Target, a YlbF family regulator from Halarsenatibacteraceae: MALIEKAEALADEIVESSEFKEMKRAEKNITEDDEAKELMEEFQSAQQRVQMAQMNGQSLGQDQQKEIQNLQAKMQSNPKISDFIEAQQNFSKVMETVNQTISEAIENSEAGSIITE

Starting nanobody, numbered sequentially along the chain: QVQLQESGGGLVQAGGSLRLSCAVSGISFSFYQPYWYRQAPGKQRELVAIIDFKGKGNYADSAKGRFTISRDNTKNTVYLQMDNLKPEDTAVYYCNARDFPKEYWGQGTQVTVSS

Folding the sequences together gives this model.
């Protein structure tokens, strides 16, 4: 009961964070912009062609590598996609901090019984 | 940090079914591409299933006709329905998400198929 209640409170704080809200807003900006949306879809299609070749035991060709690199450059140049990438990175740091805090607390509890250090 | 958490593994008899789930957090569900991989002991990790942005699944030959990948955007979750399981399907199954510029892996869920 108390553990689950604290986890629910943490989840509430996460979804109310400015980083989460900004990530969702940036995502919406992409889905409402045909150019940005089509570029994301084109990149996804190119990645899938690489993975389909991999499943068939084929190596990645030079043309496929160049296509992926060109699409990555176009995505970094698109302001809505660039904003989304930054927003997602910021939210990912929030989640990393949360996870690291929990992991360190568990490790510190175990570390209190270390004999060999 | 992006988190992928697999669940739904376990022990099942040959011919049985399991449904694996992968809960994804920390990235936009609409833009990342999920993949399912598996790794049997002593073997290289192999790609099993892909789902494209239109919702169409593509499968390794060993999984075709038996496995179905799907996604639920409202739950930010990816599924792998595995039917008619064979002992050769015994492996740790990993969820993978590709989200430019990074790639993320789950911790894996064990699937064991007994004869």
């Amino acid at each position: 009961m108390a553990l689950i209640e604290k986890a629910e409170a943490l989840a509430d704080e996460i979804v109310e964070s400015s980083e989460f809200k900004e990530m969702k807003r940036a995502e919406k900006n992409i889905t409402e912009d045909d150019e940005a949306k089509e570029l994301m879809e084109e990149f996804q299609s190119a990645q899938q062609r690489v993975q389909m070749a991999q499943m068939n035991g084929q190596s990645l060709g030079q043309d496929q590598q160049k296509e992926i690199q060109n699409l990555q450059a176009k995505m970094q140049s698109n302001p809505k996609i660039s904003d989304f990438i930054e927003a997602q990175q910021n939210f990912s740091k929030v989640m990393e901090t949360v996870n690291q805090t929990i992991s360190e607390a568990i490790e510190n509890s175990e570390a209190g019984s270390i004999i060999t250090e | 940090q992006v988190q992928l958490q697999e669940s739904g593994g376990g022990l099942v008899q040959a011919g049985g079914s399991l449904r694996l789930s992968c809960a994804v957090s920390g990235i936009s569900f609409s833009f990342y591409q999920p993949y399912w991989y598996r790794q049997a002991p002593g073997k290289q990790r192999e790609l099993v299933a892909i789902i494209d942005f239109k919702g169409k699944g593509n499968y390794a030959d060993s999984a075709k006709g038996r496995f179905t990948i799907s996604r639920d955007n409202t739950k930010n979750t990816v599924y792998l329905q595995m039917d008619n399981l064979k002992p050769e399907d015994t492996a740790v199954y990993y969820c993978n998400a590709r989200d430019f510029p990074k790639e993320y892996w789950g911790q894996g869920t064990q699937v064991t198929v007994s004869s």

All structures here are computed, and each change in binding reflects how a prediction model scores the variant's interface, not a measurement.

## Candidate 1

Problem: What does valine in place of Asp52 do in the nanobody's CDR2?

Solution: It brings a predicted loss. Neither version has a reliable pose, so contacts cannot explain the cost of this hydrophobic substitution.

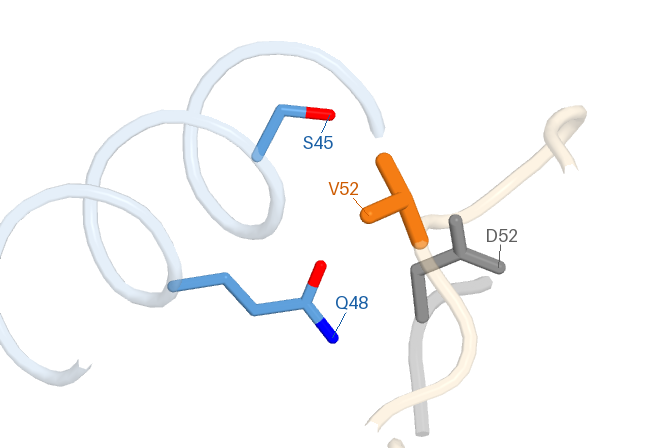
Valine in place of Asp52 with target Ser45 and Gln48, showing the old side chain in gray, the new in orange and the target in blue. Here and below, any dashes link polar atoms that lie close in one sampled model; the text goes by what most predictions agree on, which may be fewer bonds.

## Candidate 2

Problem: What about asparagine in place of Ser30, histidine in place of Phe53, serine in place of Arg98 and valine in place of Phe100, spanning all three CDRs?

Solution: The score is essentially unchanged and the pose remains uncertain. The starting design stays the parent sequence.

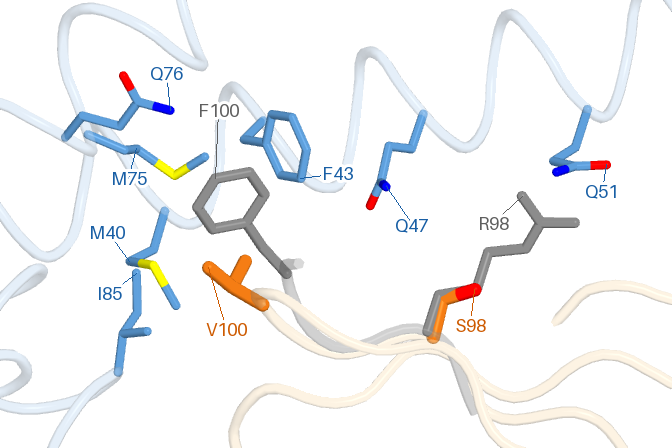
Substitutions at nanobody positions 98 and 100, with target Phe43, Gln47, Gln51 and Met75.

## Candidate 3

Problem: How does CDR1 take threonine in place of Ser28 and tryptophan in place of Ser30?

Solution: The candidate is inferior by the score. Both side chains grow, but without a dependable pose the cause is unclear.

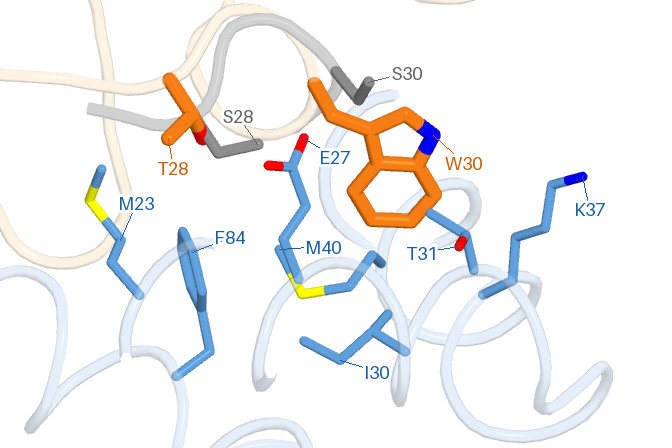
The new Thr28 and Trp30, with target Glu27, Ile30 and Phe84.

## Candidate 4

Problem: Does leucine in place of Ile27 (CDR1), with leucine in place of Ile51 (CDR2), make a difference?

Solution: The pair gives a predicted gain and becomes the parent sequence. A credible pose emerges, with Leu27 against the target's Gln88 and Leu51 making no consistent contact. Only side-chain branching changes, and neither substitution can be credited alone.

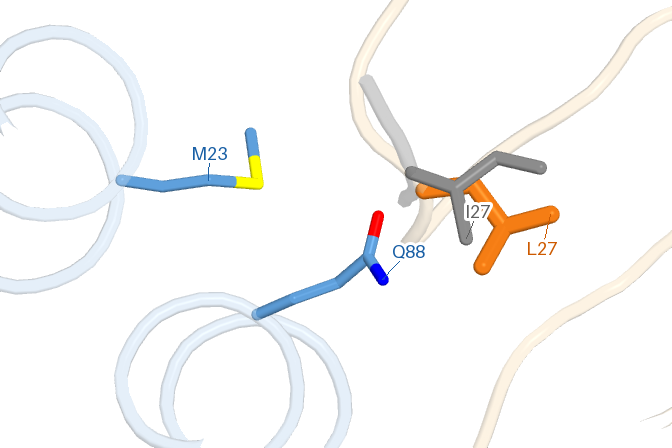
Leucine in place of Ile27, with target Met23 and Gln88.

## Candidate 5

Problem: What follows from tyrosine in place of Leu27, threonine in place of Ser28, aspartate in place of Ser30 and glycine in place of Asn58?

Solution: A predicted loss follows, and the pose becomes unreliable. In the parent sequence, both CDR1 serines hydrogen-bond to the target's Glu27, which aspartate might repel. Glycine also removes the CDR2 side chain resting on target Met52.

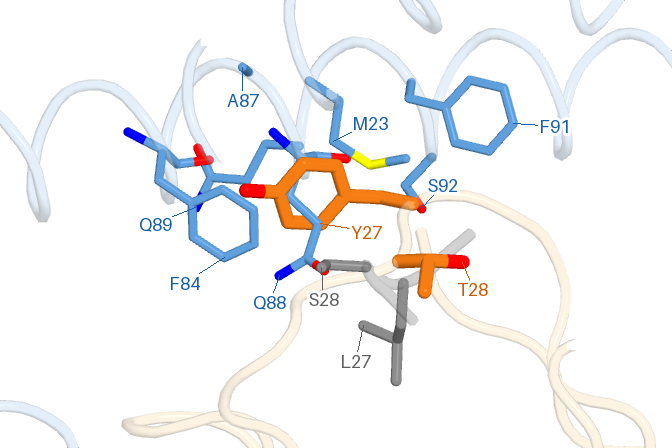
Tyr27 and Thr28 overlaid on the earlier pose, with target Met23, Phe84 and Gln88.

## Candidate 6

Problem: How do threonine in place of Ser30, glycine in place of Gln33 and leucine in place of Tyr59 fare?

Solution: They are far inferior by the score, with no trustworthy pose. CDR2's Tyr59 only grazes target Met55, so CDR1 is the likelier cause: Ser30 bonds to target Glu27, and glycine cannot reproduce Gln33's side-chain hydrogen bond to the backbone of target Gln44.

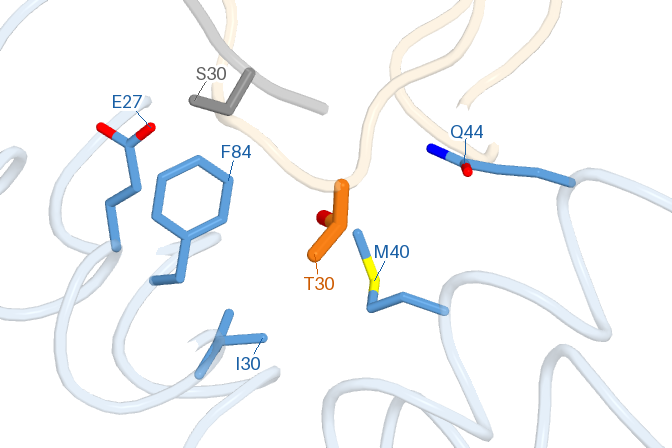
Threonine in place of Ser30, overlaid on the earlier pose, with target Glu27 and Ile30.

## Candidate 7

Problem: What comes of isoleucine in place of Leu27, asparagine in place of Asp52, phenylalanine in place of Asp99 and asparagine in place of Pro101?

Solution: A predicted gain makes this the parent sequence. In CDR3, position 99 trades a hydrogen bond to target Gln88 for packing against target Met40, Phe84 and Ile85. That hydrophobic patch plausibly suits a ring better than a charge, though the substitution is not tested alone. Positions 27 and 52 keep their contacts, while 101 loses a marginal one.

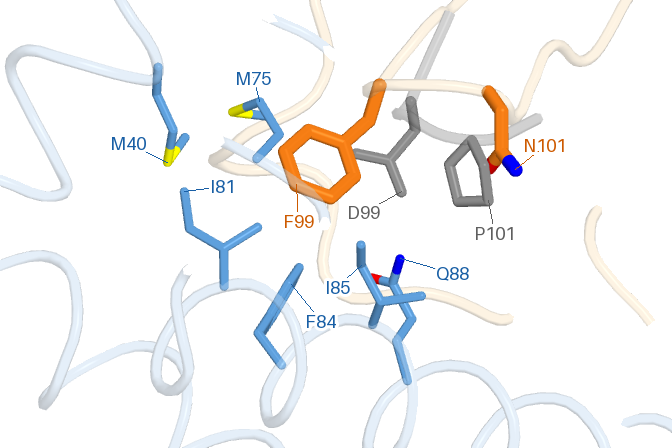
The new Phe99 and Asn101, with target Met40, Phe84 and Ile85.

## Candidate 8

Problem: What happens with glutamate in place of Phe31, serine in place of Gln33, asparagine in place of Tyr35 and phenylalanine in place of Ile50?

Solution: The predicted loss is large, and the pose is no longer dependable. CDR1's Phe31 lies against target Glu27, Ile30, Thr31, Met40 and Phe84, a largely nonpolar site with one acid, probably unsuitable for glutamate. The other substitutions alter residues packing on target Gln44, Gln48, Gln51 and Met52.

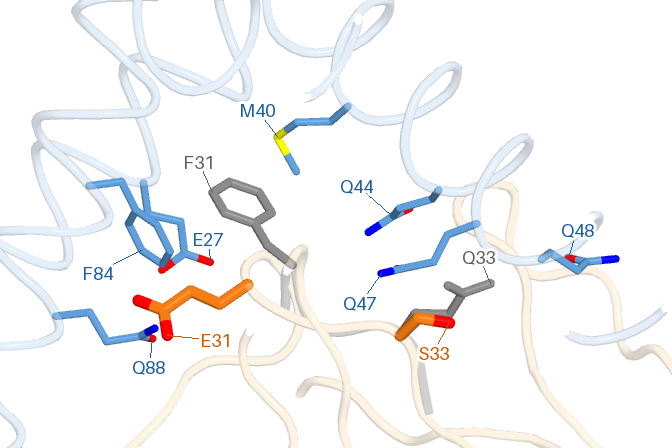
Glu31 and Ser33 overlaid on the earlier pose, with target Glu27, Met40, Gln44 and Phe84.

## Candidate 9

Problem: How does the nanobody respond to lysine in place of Ile27, leucine in place of Tyr32, lysine in place of Phe53 and threonine in place of Phe100?

Solution: By the score, it is far inferior. Positions 27 and 32 both leave target Gln88, while Lys53 still meets target Glu41. The smaller Thr100 in CDR3 keeps target Met75 and Ile85 but loses Phe43, Gln72 and Gln76, which may outweigh its new backbone bond to target Gln47.

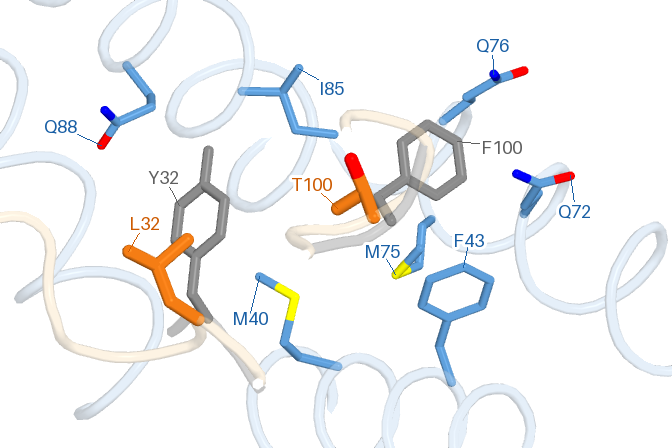
The new Thr100 and Leu32, with target Phe43, Met75, Ile85 and Gln88.

## Candidate 10

Problem: What does leucine in place of Tyr32 do alone?

Solution: It yields a large predicted gain and is carried forward. Contacts explain this poorly: Tyr32's hydrogen bond and packing with target Gln88 vanish, and Leu32 has no lasting contact. Ser30 now packs against target Glu27, so CDR1 may settle better without the ring. Candidate 9's loss presumably involves its other substitutions.

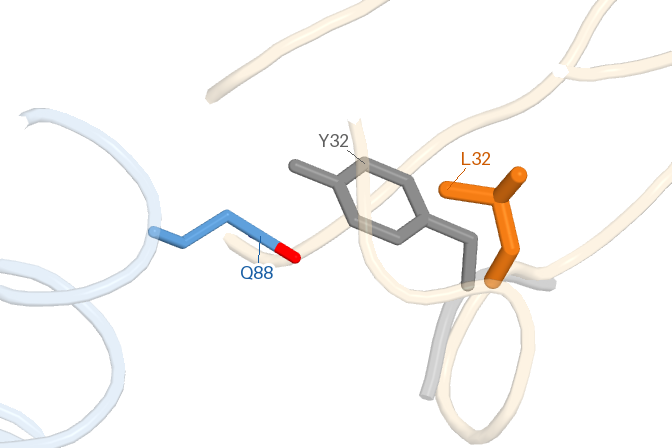
Leucine in place of Tyr32, with target Gln88.

## Candidate 11

Problem: What about proline in place of Ser30, tyrosine in place of Ile50, asparagine in place of Tyr59 and leucine in place of Phe100?

Solution: The result is a large predicted loss. Proline lacks the hydroxyl that bonds to target Glu27. Of four former packing partners each, Tyr50 keeps only target Gln48 and Leu100 only target Ile85. A new salt bridge from Lys54 to target Glu41 apparently cannot compensate.

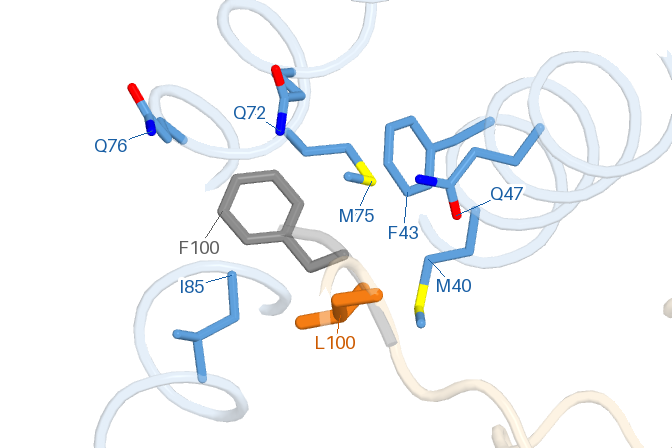
Leucine in place of Phe100, with target Gln72, Met75, Gln76 and Ile85.

## Candidate 12

Problem: Does CDR2 suit leucine in place of Asn52?

Solution: It is inferior by the score. Leucine adds packing on target Gln48 and Met52, but framework Tyr37 loses its hydrogen bond to target Gln51. Together with valine's earlier loss, this suggests a preference for a polar side chain here.

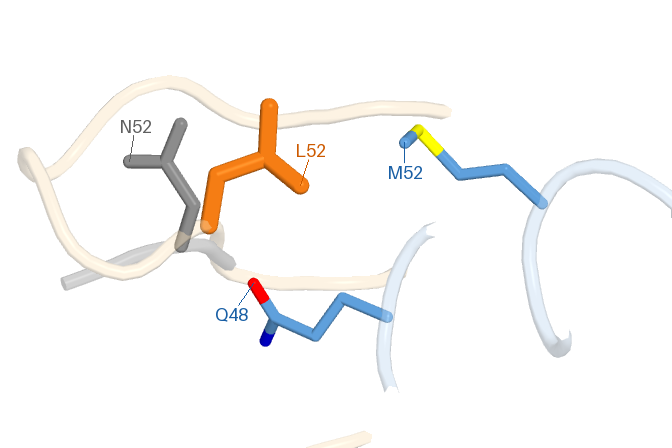
Leucine in place of Asn52, with target Gln48 and Met52.

## Candidate 13

Problem: What results from arginine in place of Ser28 (CDR1) and tyrosine in place of Arg98 (CDR3)?

Solution: The predicted loss is large. Arg28 forms a salt bridge with target Glu27, and Tyr98 preserves a hydrogen bond to target Gln51. However, Ser30 stops packing on target Glu27, and Phe99 leaves target Met40 and Ile85, so the substitutions may displace useful neighbors.

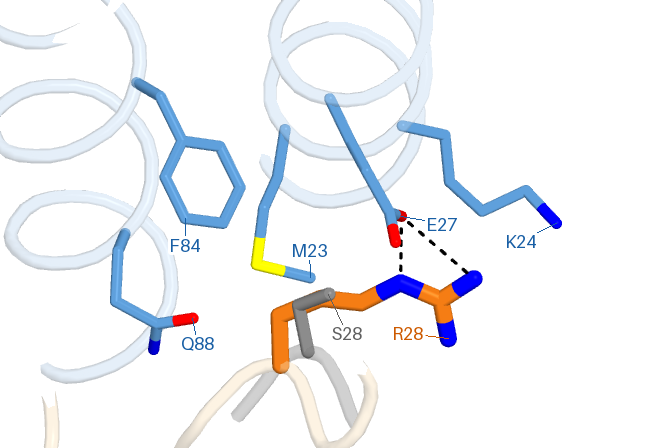
Arginine in place of Ser28, with target Met23, Glu27 and Phe84.

## Candidate 14

Problem: How do valine in place of Ile27 and asparagine in place of Tyr59 compare with the parent sequence?

Solution: They are inferior by the score. The shorter Val27 still reaches target Gln88, and position 59 gives up only a faint touch on target Met55, so contacts offer little explanation.

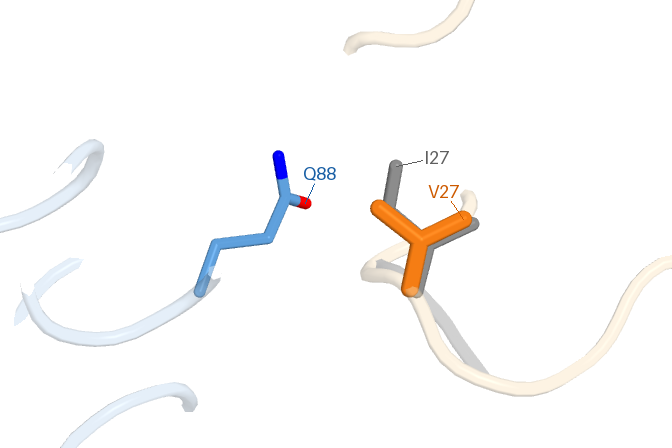
Valine in place of Ile27, with target Gln88.

## Candidate 15

Problem: What is the effect of leucine in place of Pro34, arginine in place of Lys54 and threonine in place of Gly57?

Solution: They deliver a predicted gain and form the new parent sequence. None of the old residues holds a steady contact. Now CDR2's Arg54 makes a salt bridge with target Glu41, despite the like charge of target Lys37 nearby, and Thr57 brushes target Gln48. Leu34 makes no regular contact, but neighboring Gln33 gains a hydrogen bond to target Gln47. Credit cannot be divided.

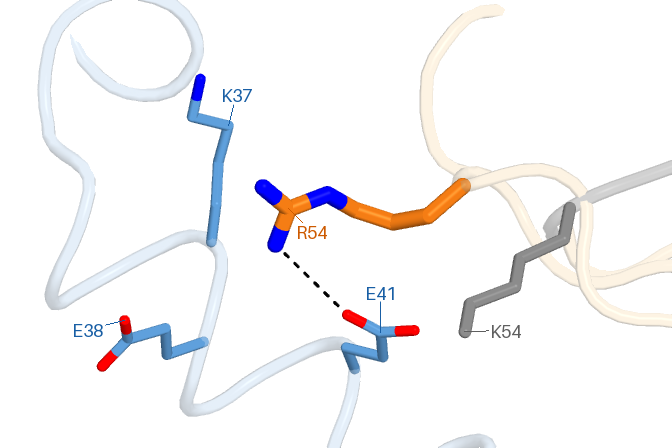
Arginine in place of Lys54, with target Lys37, Glu38 and Glu41.

## Candidate 16

Problem: What about tyrosine in place of Ile27, lysine in place of Ser28, glycine in place of Gln33 and lysine in place of Arg54?

Solution: This candidate is far inferior by the score. Tyr27 adds packing and Lys54 keeps the salt bridge, so the likelier causes lie elsewhere. Position 28 loses its hydrogen bonds to target Glu27 and Gln88, and position 33 those to target Gln44, Gln47 and Gln48.

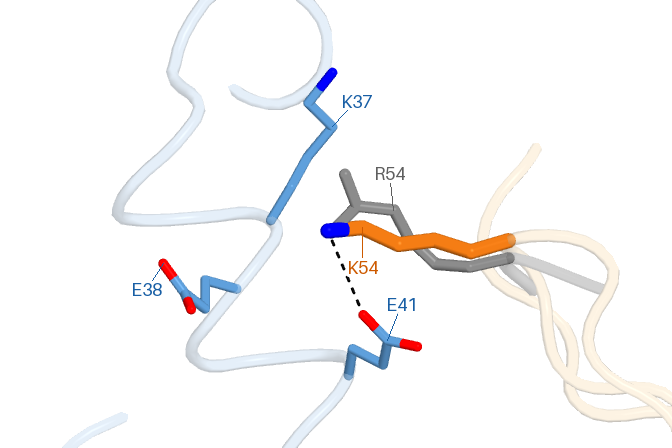
Lysine in place of Arg54, with target Lys37, Glu38 and Glu41.

## Candidate 17

Problem: Do methionine in place of Leu34 and proline in place of Thr57 matter?

Solution: The score holds about level, and the parent sequence stays. Position 34 still lacks a steady contact and 57 still just skims target Gln48, which may explain the tolerance.

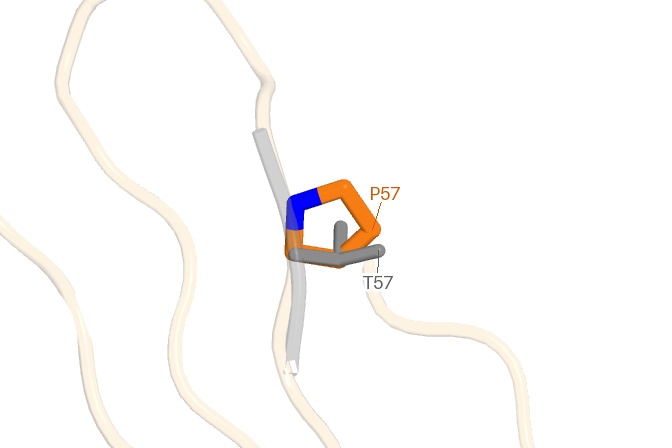
Proline in place of Thr57, with no target residue close enough to draw.

## What the target wants

Candidate 15 is the best overall, far superior to the start by the score, with a confidently predicted interface: QVQLQESGGGLVQAGGSLRLSCAVSGISFSFLQLYWYRQAPGKQRELVAILNFRGKTNYADSAKGRFTISRDNTKNTVYLQMDNLKPEDTAVYYCNARFFNKEYWGQGTQVTVSS

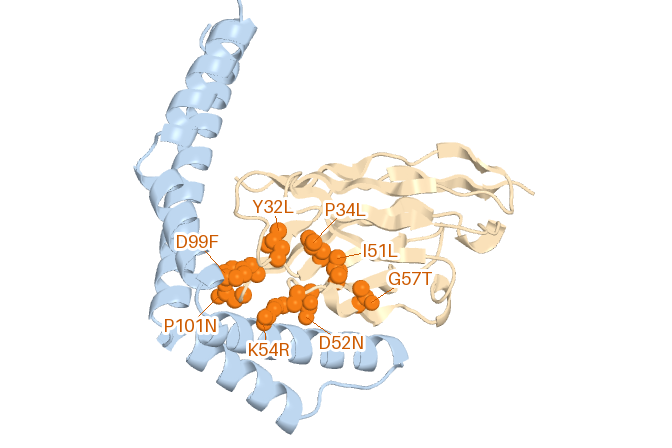
The final complex, with the target pale blue, the nanobody pale orange and side chains differing from the start as orange spheres.

The predictions favor aromatic rings on the target's helices: nanobody Phe31 against Ile30, Met40 and Phe84, Phe53 against Lys37, Met40 and Glu41, Phe99 against Phe84 and Ile85, and Phe100 against Met75 and Ile85. Aliphatic Ile27 and Ile50 rest on target glutamines.

They also favor well-placed polar groups: small hydroxyl side chains at nanobody positions 28 and 30 for target Glu27, Gln33 for target Gln44, Gln47 and Gln48, asparagine at 52, and a positive charge at 54 for target Glu41. Most of these preferences are inferred from contacts and grouped substitutions.

Single substitutions argue against tyrosine at 32, where leucine is preferred, and against valine or leucine at 52. Grouped ones caution against enlarging Ser28 or Ser30, shortening Gln33, or removing the rings at 31 and 100. An added contact or salt bridge does not by itself ensure a predicted gain.